# Nanobody design against an Actinomycetota polyketide cyclase

This site on a polyketide cyclase from Actinomycetota poses a mixed chemical problem: its largely helical surface sets charged arginines, glutamates and aspartate beside small alanines and other nonpolar residues. A binder must complement both kinds of chemistry within a short distance.

The structures here are computed, as is every verdict on whether a substitution helps binding, hurts it or leaves it alone.

Target sequence: MRTLASVTRESSASPSAFYARWVDHDSWREWSPDTEWARVEGEVRRGARGILKPVGGPRTAFEISELEPDRVYTDVSRMPGARLTFRHEVEPTPGGSRLTVLVTLEGPLSWLWARTAFAGFERSVPADLDRLVALVEAVHAR

Starting nanobody: DVQLQASGGGSVQAGGSLRLSCVASQNVSSLDVVGWYRQVPGSQRERVALIFKSRIGYAGSVEGRFTISRDNAKNSIYLQMNNLKPEDSAVYYCRAISDGSYWGQGTQVTVSS

A model of the two together, with the target as the first chain:
């Protein structure tokens, strides 16, 4: 297993504001510019399946593997020889929220994917989280 | 990489005004997020104002008194601070988010009663 990114941020916004963004797949391109679109079939629930279309890459199937309202959203994408997992977590703090995003890669071709499609994640995942925090704080005046 | 240079801080009496400026090394219209944050010793940096694409957000404590703007022709971001209060005293930082998060050097604002 490879860790491609591990990032933690603080925000004055509530945990529910962040969770609402994670489960609103249509909004992902607002804060993640590498995402053209993402869709989930039916209702967002644990085990729900969807398709993500990255900028400059092929469509990728994913499944929501963990879902706890106002706390956890995890998706797992499958590709030839690897699985990519994005675990999003938010915890309440006295000042608002603490956010953690952990991106991991597993499987026999993980080394190839890490060198190619996912080589930039160490930089882009923290930037996406910073955009998400900025978006939520701009929309939810405090 | 984005380079940011902040200026315009200083000392002023309560009720006064200051305008902070931040010059960016690339076209400010291409930056996803621009904003101003402030920090007092012993505290975390806090958001003062930001522009997220077309959305503008202010901290509640400054709304109605501060105005963030950008001037694409000058590659600059501004914070107009009116009706300043002693609690506005802090080091002010400009910020930009693009392929990473970038910070300007701080500029001190001191408001005396």
């Amino acid at each position: 297993m490879r860790t491609l990114a591990s990032v933690t941020r603080e925000s004055s916004a509530s945990p529910s504001a962040f969770y609402a963004r994670w489960v609103d797949h249509d909004s992902w391109r607002e804060w993640s510019p590498d995402t053209e679109w993402a869709r989930v079939e039916g209702e967002v629930r644990r085990g729900a399946r969807g398709i993500l279309k990255p900028v400059g890459g092929p469509r990728t199937a994913f499944e929501i593997s963990e879902l706890e309202p106002d706390r956890v959203y995890t998706d797992v994408s499958r590709m030839p020889g690897a699985r990519l997992t994005f675990r999003h977590e938010v915890e309440p703090t006295p000042g608002g929220s603490r956010l953690t995003v952990l991106v991991t890669l597993e499987g026999p071709l993980s080394w190839l994917w890490a060198r190619t499609a996912f080589a930039g994640f160490e930089r882009s995942v923290p930037a996406d989280l910073d955009r998400l925090v900025a978006l939520v704080e701009a929309v939810h005046a405090r | 990489d984005v380079q940011l240079q902040a200026s315009g801080g200083g000392s002023v009496q309560a009720g006064g005004s200051l305008r902070l400026s931040c010059v960016a090394s690339q076209n400010v219209s291409s930056l996803d997020v621009v904003g101003w944050y402030r920090q007092v010793p012993g505290s975390q940096r806090e958001r003062v104002a930001l522009i997220f694409k077309s959305r503008i957000g202010y901290a509640g404590s400054v709304e109605g008194r501060f105005t963030i703007s950008r001037d694409n022709a000058k590659n600059s971001i501004y914070l107009q601070m009116n009706n300043l209060k002693p609690e506005d005293s802090a080091v002010y930082y400009c910020r930009a988010i693009s392929d990473g998060s970038y910070w300007g050097q701080g500029t001190q604002v001191t408001v005396s009663s």

Numbering runs sequentially along each chain rather than following an antibody scheme. Substitutions are always in the nanobody, whose binding loops are called CDRs, and target residues are identified as such. Each step modifies the current lead, initially the starting nanobody, and is compared with it.

1. What does Gly100→Glu in CDR3 do? It is predicted to be neutral, so the current lead stays. Glycine only brushes the target's Ala127, whereas glutamate lies against the target's Arg123 and forms a salt bridge. However, the nanobody's Asp1 and Tyr102 lose their bonds to that arginine, so gain and loss may cancel.

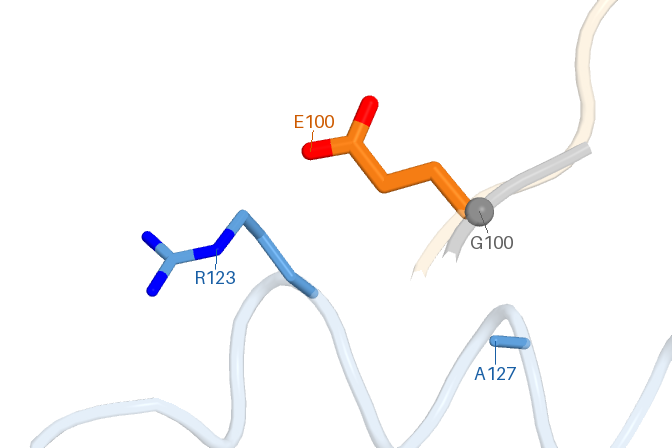
Gly100→Glu near the target's Arg123 and Ala127, with the old side chain in gray, the new in orange and target residues in blue. In every panel, a dashed line is a polar contact in that particular model; the text goes by what most predictions agree on, which may be fewer bonds.

2. How does Gly57→Glu in CDR2 fare? It ranks far lower. Glycine grazes the target's Ala138, and with glutamate no reliable complex is modelled. There is probably little room here for a long, charged side chain.

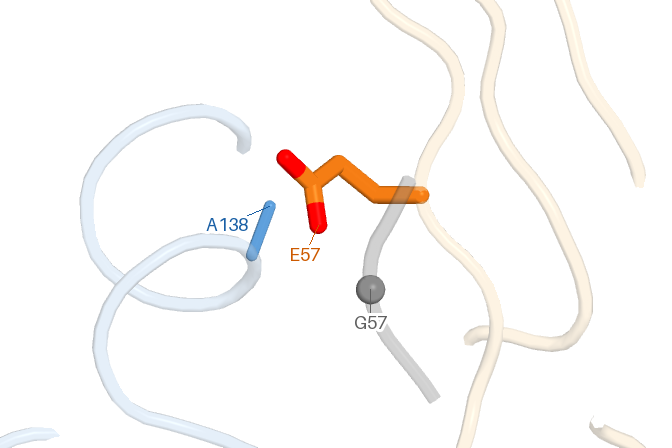
Gly57→Glu beside the target's Ala138.

3. What follows from pairing Leu31→Phe in CDR1 with Asp99→Asn in CDR3? The pair is predicted to be deleterious. Neither residue at 31 holds a steady contact. Uncharged Asn99 gives up aspartate's salt bridge to the target's Arg123, and the nanobody's Tyr102 loses its hydrogen bond there. The missing charge is a plausible cause, though this step cannot separate the substitutions.

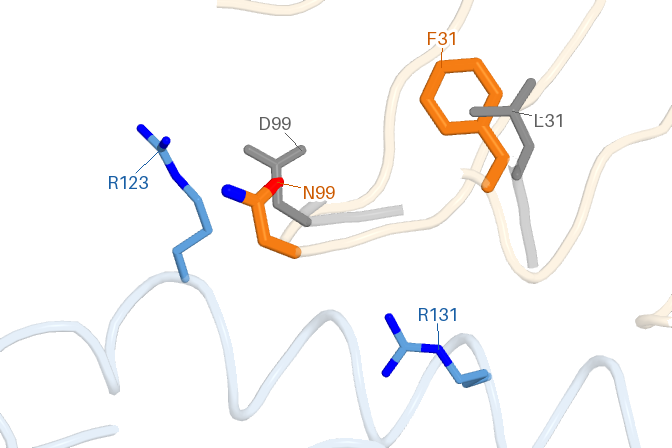
Asp99→Asn and Leu31→Phe, with the target's Arg123 and Arg131.

4. Where does Ser101→Lys in CDR3 place the design? It ranks far below the current lead. Serine lightly touches the target's Asp130, but the lysine variant finds no dependable binding position. Although the charges are opposite, lysine may be too large for this spot.

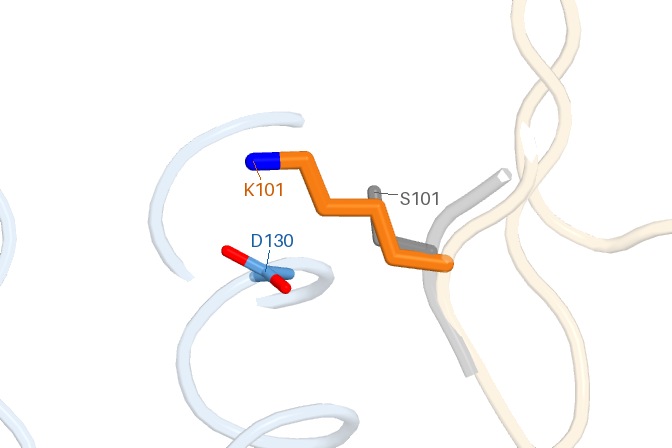
Ser101→Lys near the target's Asp130.

5. What about Leu50→Lys in CDR2 with Gly100→Leu in CDR3? Together they are predicted to be strongly deleterious. Leu50 rests on the target's Ala134 and Ala138, while Gly100 skims its Ala127; the variant yields no trustworthy complex. Placing a charge against two methyl groups could be costly, but either substitution may contribute.

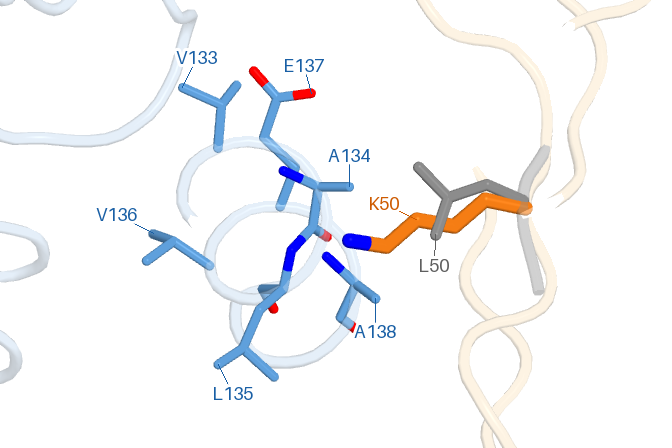
Leu50→Lys, overlaid on the earlier design's pose, beside target residues Val133 to Ala138.

6. How does Ala59→Lys in CDR2 combine with Gly100→Glu? The pair ranks higher and becomes the current lead. Ala59 grazes the target's Arg142, whereas Lys59 has no steady partner. Glu100 lies against the target's Arg123, while the nanobody's Asp1, Asp99 and Tyr102 lose their bonds to it. Glu100 alone is neutral in step 1, which points to Lys59 or the combination, but the contacts do not explain the gain.

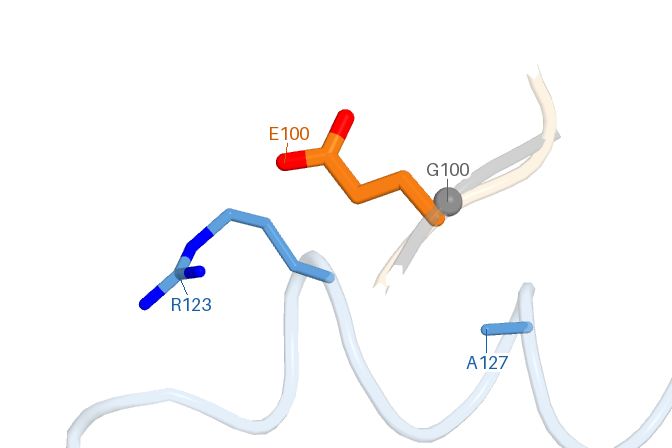
Gly100→Glu with the target's Arg123 and Ala127.

7. What is the effect of Leu50→Met in CDR2? The substitution is predicted to be strongly deleterious. Leucine covers the target's Ala134 and Ala138, and methionine gives no reliable complex. Both are nonpolar, so leucine's branched, less flexible shape appears to matter.

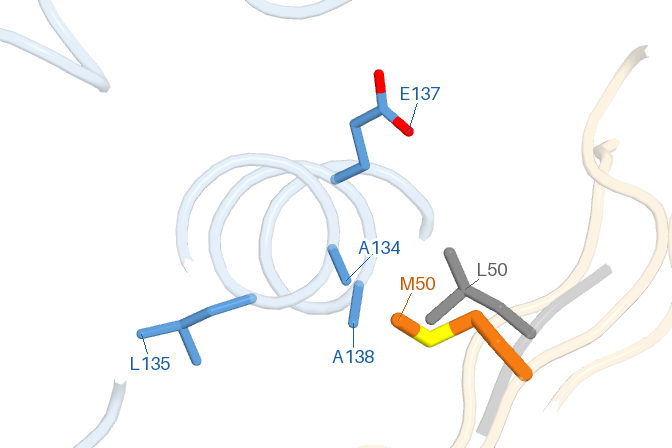
Leu50→Met near the target's Ala134, Leu135, Glu137 and Ala138.

8. What happens with Phe52→Lys in CDR2? The design ranks much lower. The phenyl ring nestles against the target's Arg131, Ala134 and Leu135, while the lysine variant has no convincing docked arrangement. Lysine probably lacks the broad nonpolar face needed, and it brings positive charge toward an arginine.

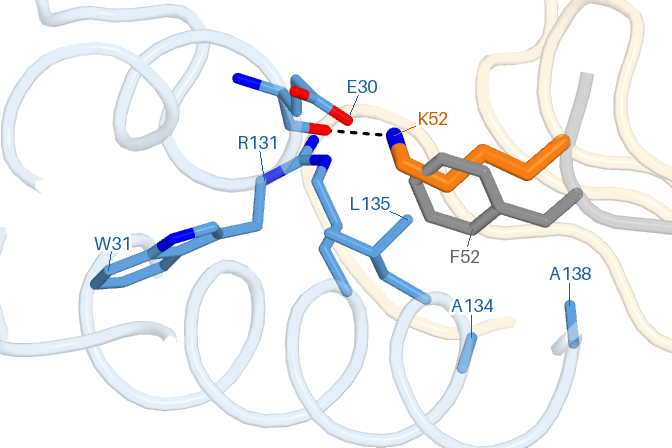
Phe52→Lys among the target's Glu30, Trp31, Arg131, Ala134, Leu135 and Ala138.

9. How does Ile56→Gln in CDR2 compare? It ranks lower. Both residues make only glancing contact with the target's Ala138, so the interface offers no explanation. Isoleucine might instead support the loop's shape.

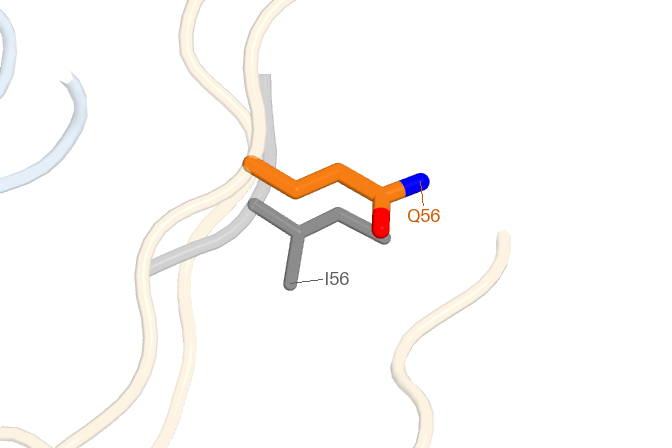
Close-up of Ile56→Gln, with no target residue near enough to draw.

10. What comes of Ile97→Gln in CDR3? It is predicted to be strongly deleterious. Isoleucine sits against the target's Asp130, and glutamine leaves the binding position uncertain. Even beside a charged residue, a branched hydrocarbon may fit better than a flexible amide.

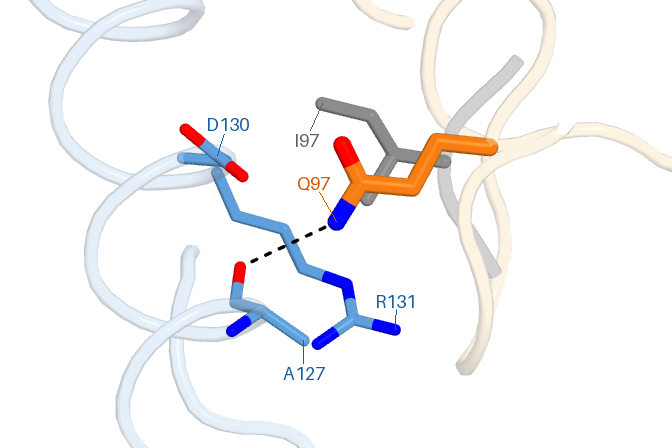
Ile97→Gln near the target's Ala127, Asp130 and Arg131.

11. What does Phe52→Tyr in CDR2 change? The design ranks far lower. Tyrosine keeps the ring's contacts with the target's Arg131, Ala134 and Leu135 and adds a hydrogen bond to the backbone of its Glu30. These contacts do not account for the drop. As with lysine, burying a polar group here may cost more than it returns.

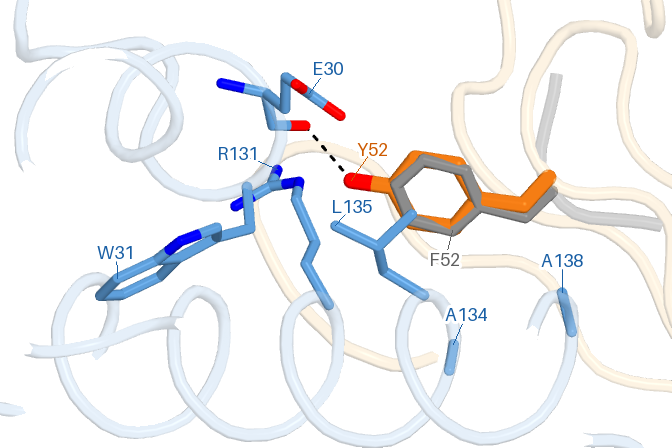
Phe52→Tyr with the target's Glu30, Trp31, Arg131, Ala134, Leu135 and Ala138.

12. And Phe52→Tyr together with Asp99→Asn? This pair is predicted to be strongly deleterious. Tyr52 makes the same contacts as in step 11, Asn99 loses aspartate's faint touch on the target's Arg131, and the nanobody's Arg55 loses its salt bridge to the target's Glu30. Tyrosine alone produces a large drop, so asparagine's share is unclear.

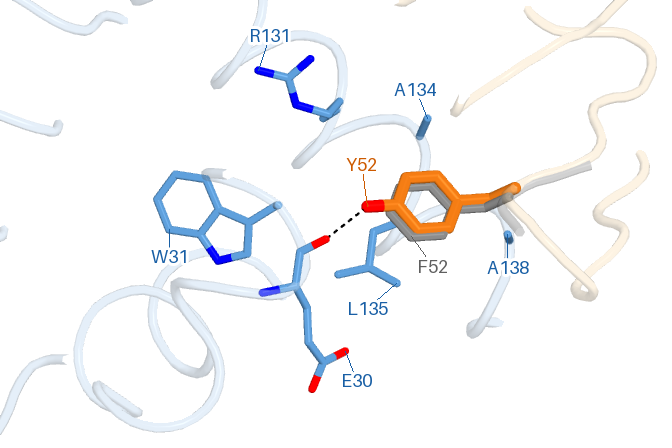
Phe52→Tyr beside the target's Glu30, Trp31, Arg131, Ala134, Leu135 and Ala138.

13. How does Gly57→Ser in CDR2 fare? It ranks lower, though less severely than glutamate does. Serine presses on the target's Ala138, which glycine only grazes, but the nanobody's Leu50 loses that alanine and Arg47 stops resting on the target's Glu137. Even a small side chain seems to push its neighbors off the helix.

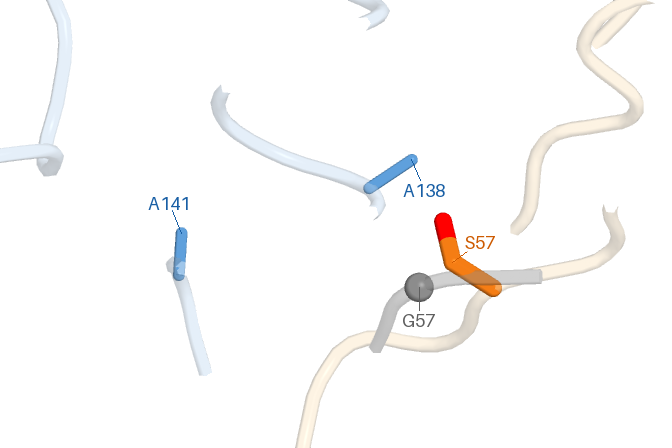
Gly57→Ser near the target's Ala138 and Ala141.

14. What results from Arg55→Leu in CDR2? It is predicted to be beneficial and is carried forward. Arginine forms a salt bridge with the target's Glu30 and lies on its Leu135 and Val139, but is also close to its like-charged Arg21. Leucine only brushes the target's Leu135, Ala138 and Val139. Removing the repulsion, and a charge from a nonpolar patch, may outweigh the lost salt bridge.

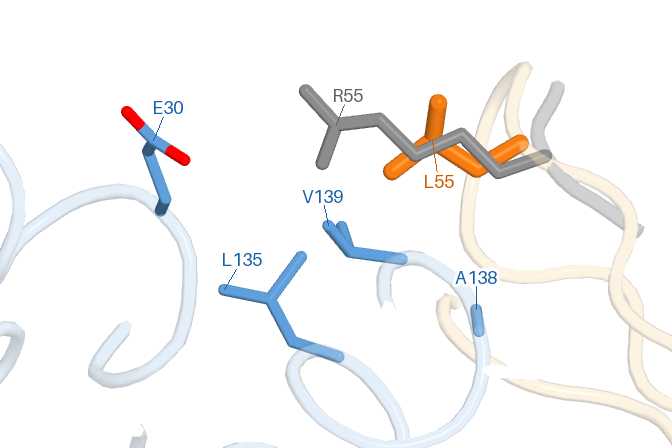
Arg55→Leu with the target's Glu30, Leu135, Ala138 and Val139.

15. What does Leu55→Ile do at the same position? It ranks higher and becomes the current lead. Isoleucine settles onto the target's Ala138 and Val139, suggesting that branching nearer the backbone fits better. The nanobody's Arg47 trades its salt bridge with the target's Glu137 for a hydrogen bond to that residue's backbone. Leu50 also gains contact with that glutamate, while the nanobody's Val33 leaves the target's Ala134.

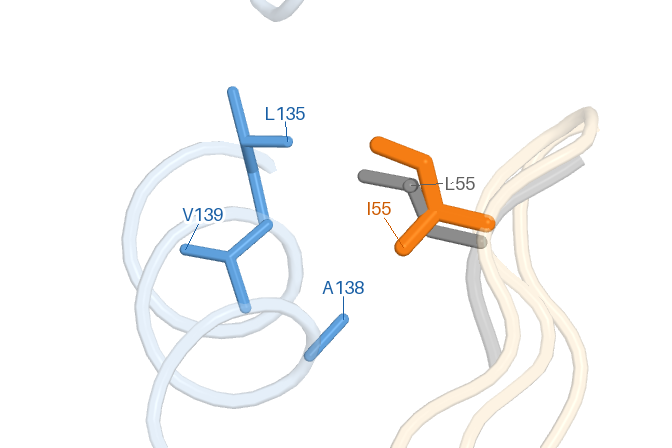
Leu55→Ile beside the target's Leu135, Ala138 and Val139.

16. What follows from Ile55→Phe in CDR2 with Ser101→His in CDR3? The pair ranks far lower. In the current lead, Ile55 meets the target's Ala138 and Val139, and Ser101 hydrogen-bonds to its Asp130; the variant gives no dependable complex. Either ring could be too bulky, and the blame cannot be divided.

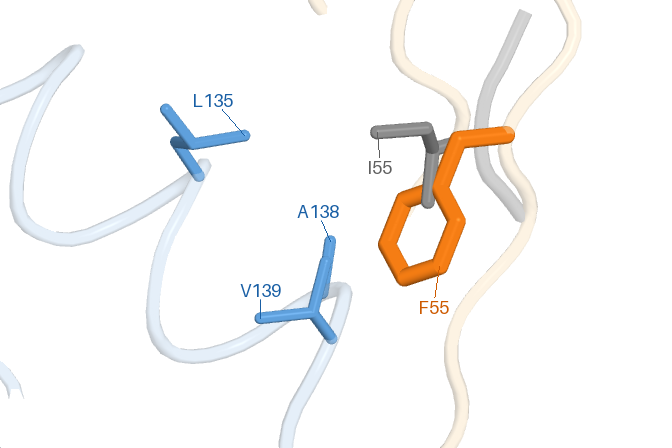
Ile55→Phe, overlaid on the earlier design's pose, near the target's Leu135, Ala138 and Val139.

17. What does Asp99→Asn in CDR3 do alone? It is predicted to be deleterious. Aspartate lightly touches the target's Arg123, Ala127 and Arg131, and asparagine keeps only the first two. The nanobody's Val33 regains the target's Ala134, but Arg47 loses hydrogen bonds to the backbone of the target's His140 and Arg142, and Leu50 leaves its Glu137. Negative charge near the arginines probably helps even without a salt bridge.

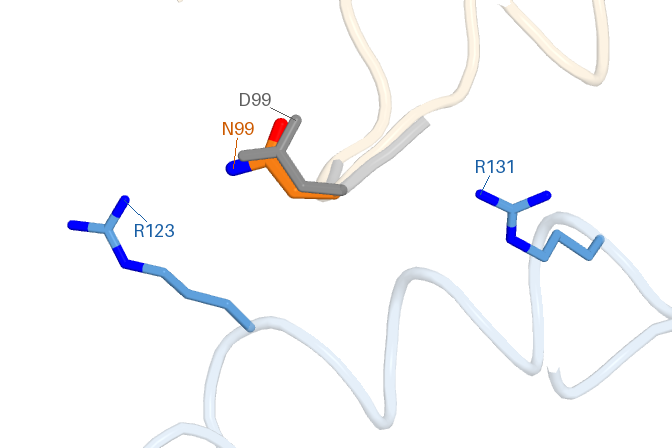
Asp99→Asn with the target's Arg123 and Arg131.

The best design comes from step 15 and carries Arg55→Ile, Ala59→Lys and Gly100→Glu. It ranks far higher than the starting nanobody, and its interface is predicted with confidence.

Final nanobody: DVQLQASGGGSVQAGGSLRLSCVASQNVSSLDVVGWYRQVPGSQRERVALIFKSIIGYKGSVEGRFTISRDNAKNSIYLQMNNLKPEDSAVYYCRAISDESYWGQGTQVTVSS

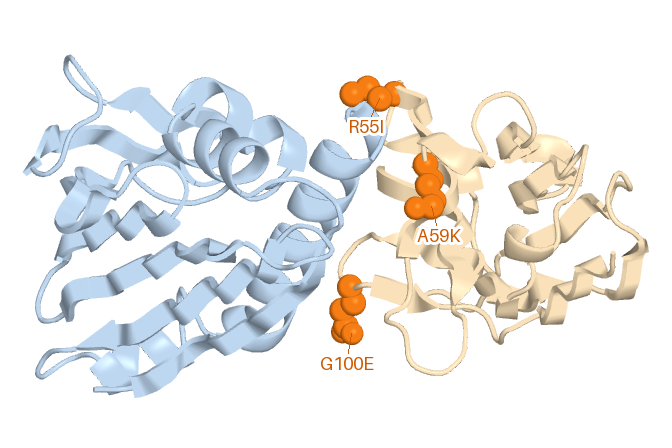
The final complex, with the target in pale blue, the nanobody in pale orange and side chains that differ from the start as orange spheres.

For this target, the predictions favor a closely fitted nonpolar center. The nanobody's Leu50, Phe52 and Ile55 supply a branched chain, a plain aromatic ring and another branched chain over the target's Trp31, Arg131, Ala134, Leu135, Ala138 and Val139. Nearby, Ile97 lies against the target's Asp130 and Arg131.

Polar contacts surround this center. The nanobody's Asp32 pairs with the target's Arg131, and Arg95 and Ser101 engage its Asp130. The nanobody's Arg47 hydrogen-bonds to the target backbone at Glu137, His140 and Arg142, and Lys53 does so at Glu30.

The predictions also favor keeping the nanobody's Gly57, Ile56 and Asp99, with Lys59 and Glu100 retained as a pair. They weigh against methionine at 50, polar groups at 52, 56 or 97, arginine at 55, a side chain at 57 and probably bulk at 101. At this site, an added salt bridge or hydrogen bond does not by itself predict better binding.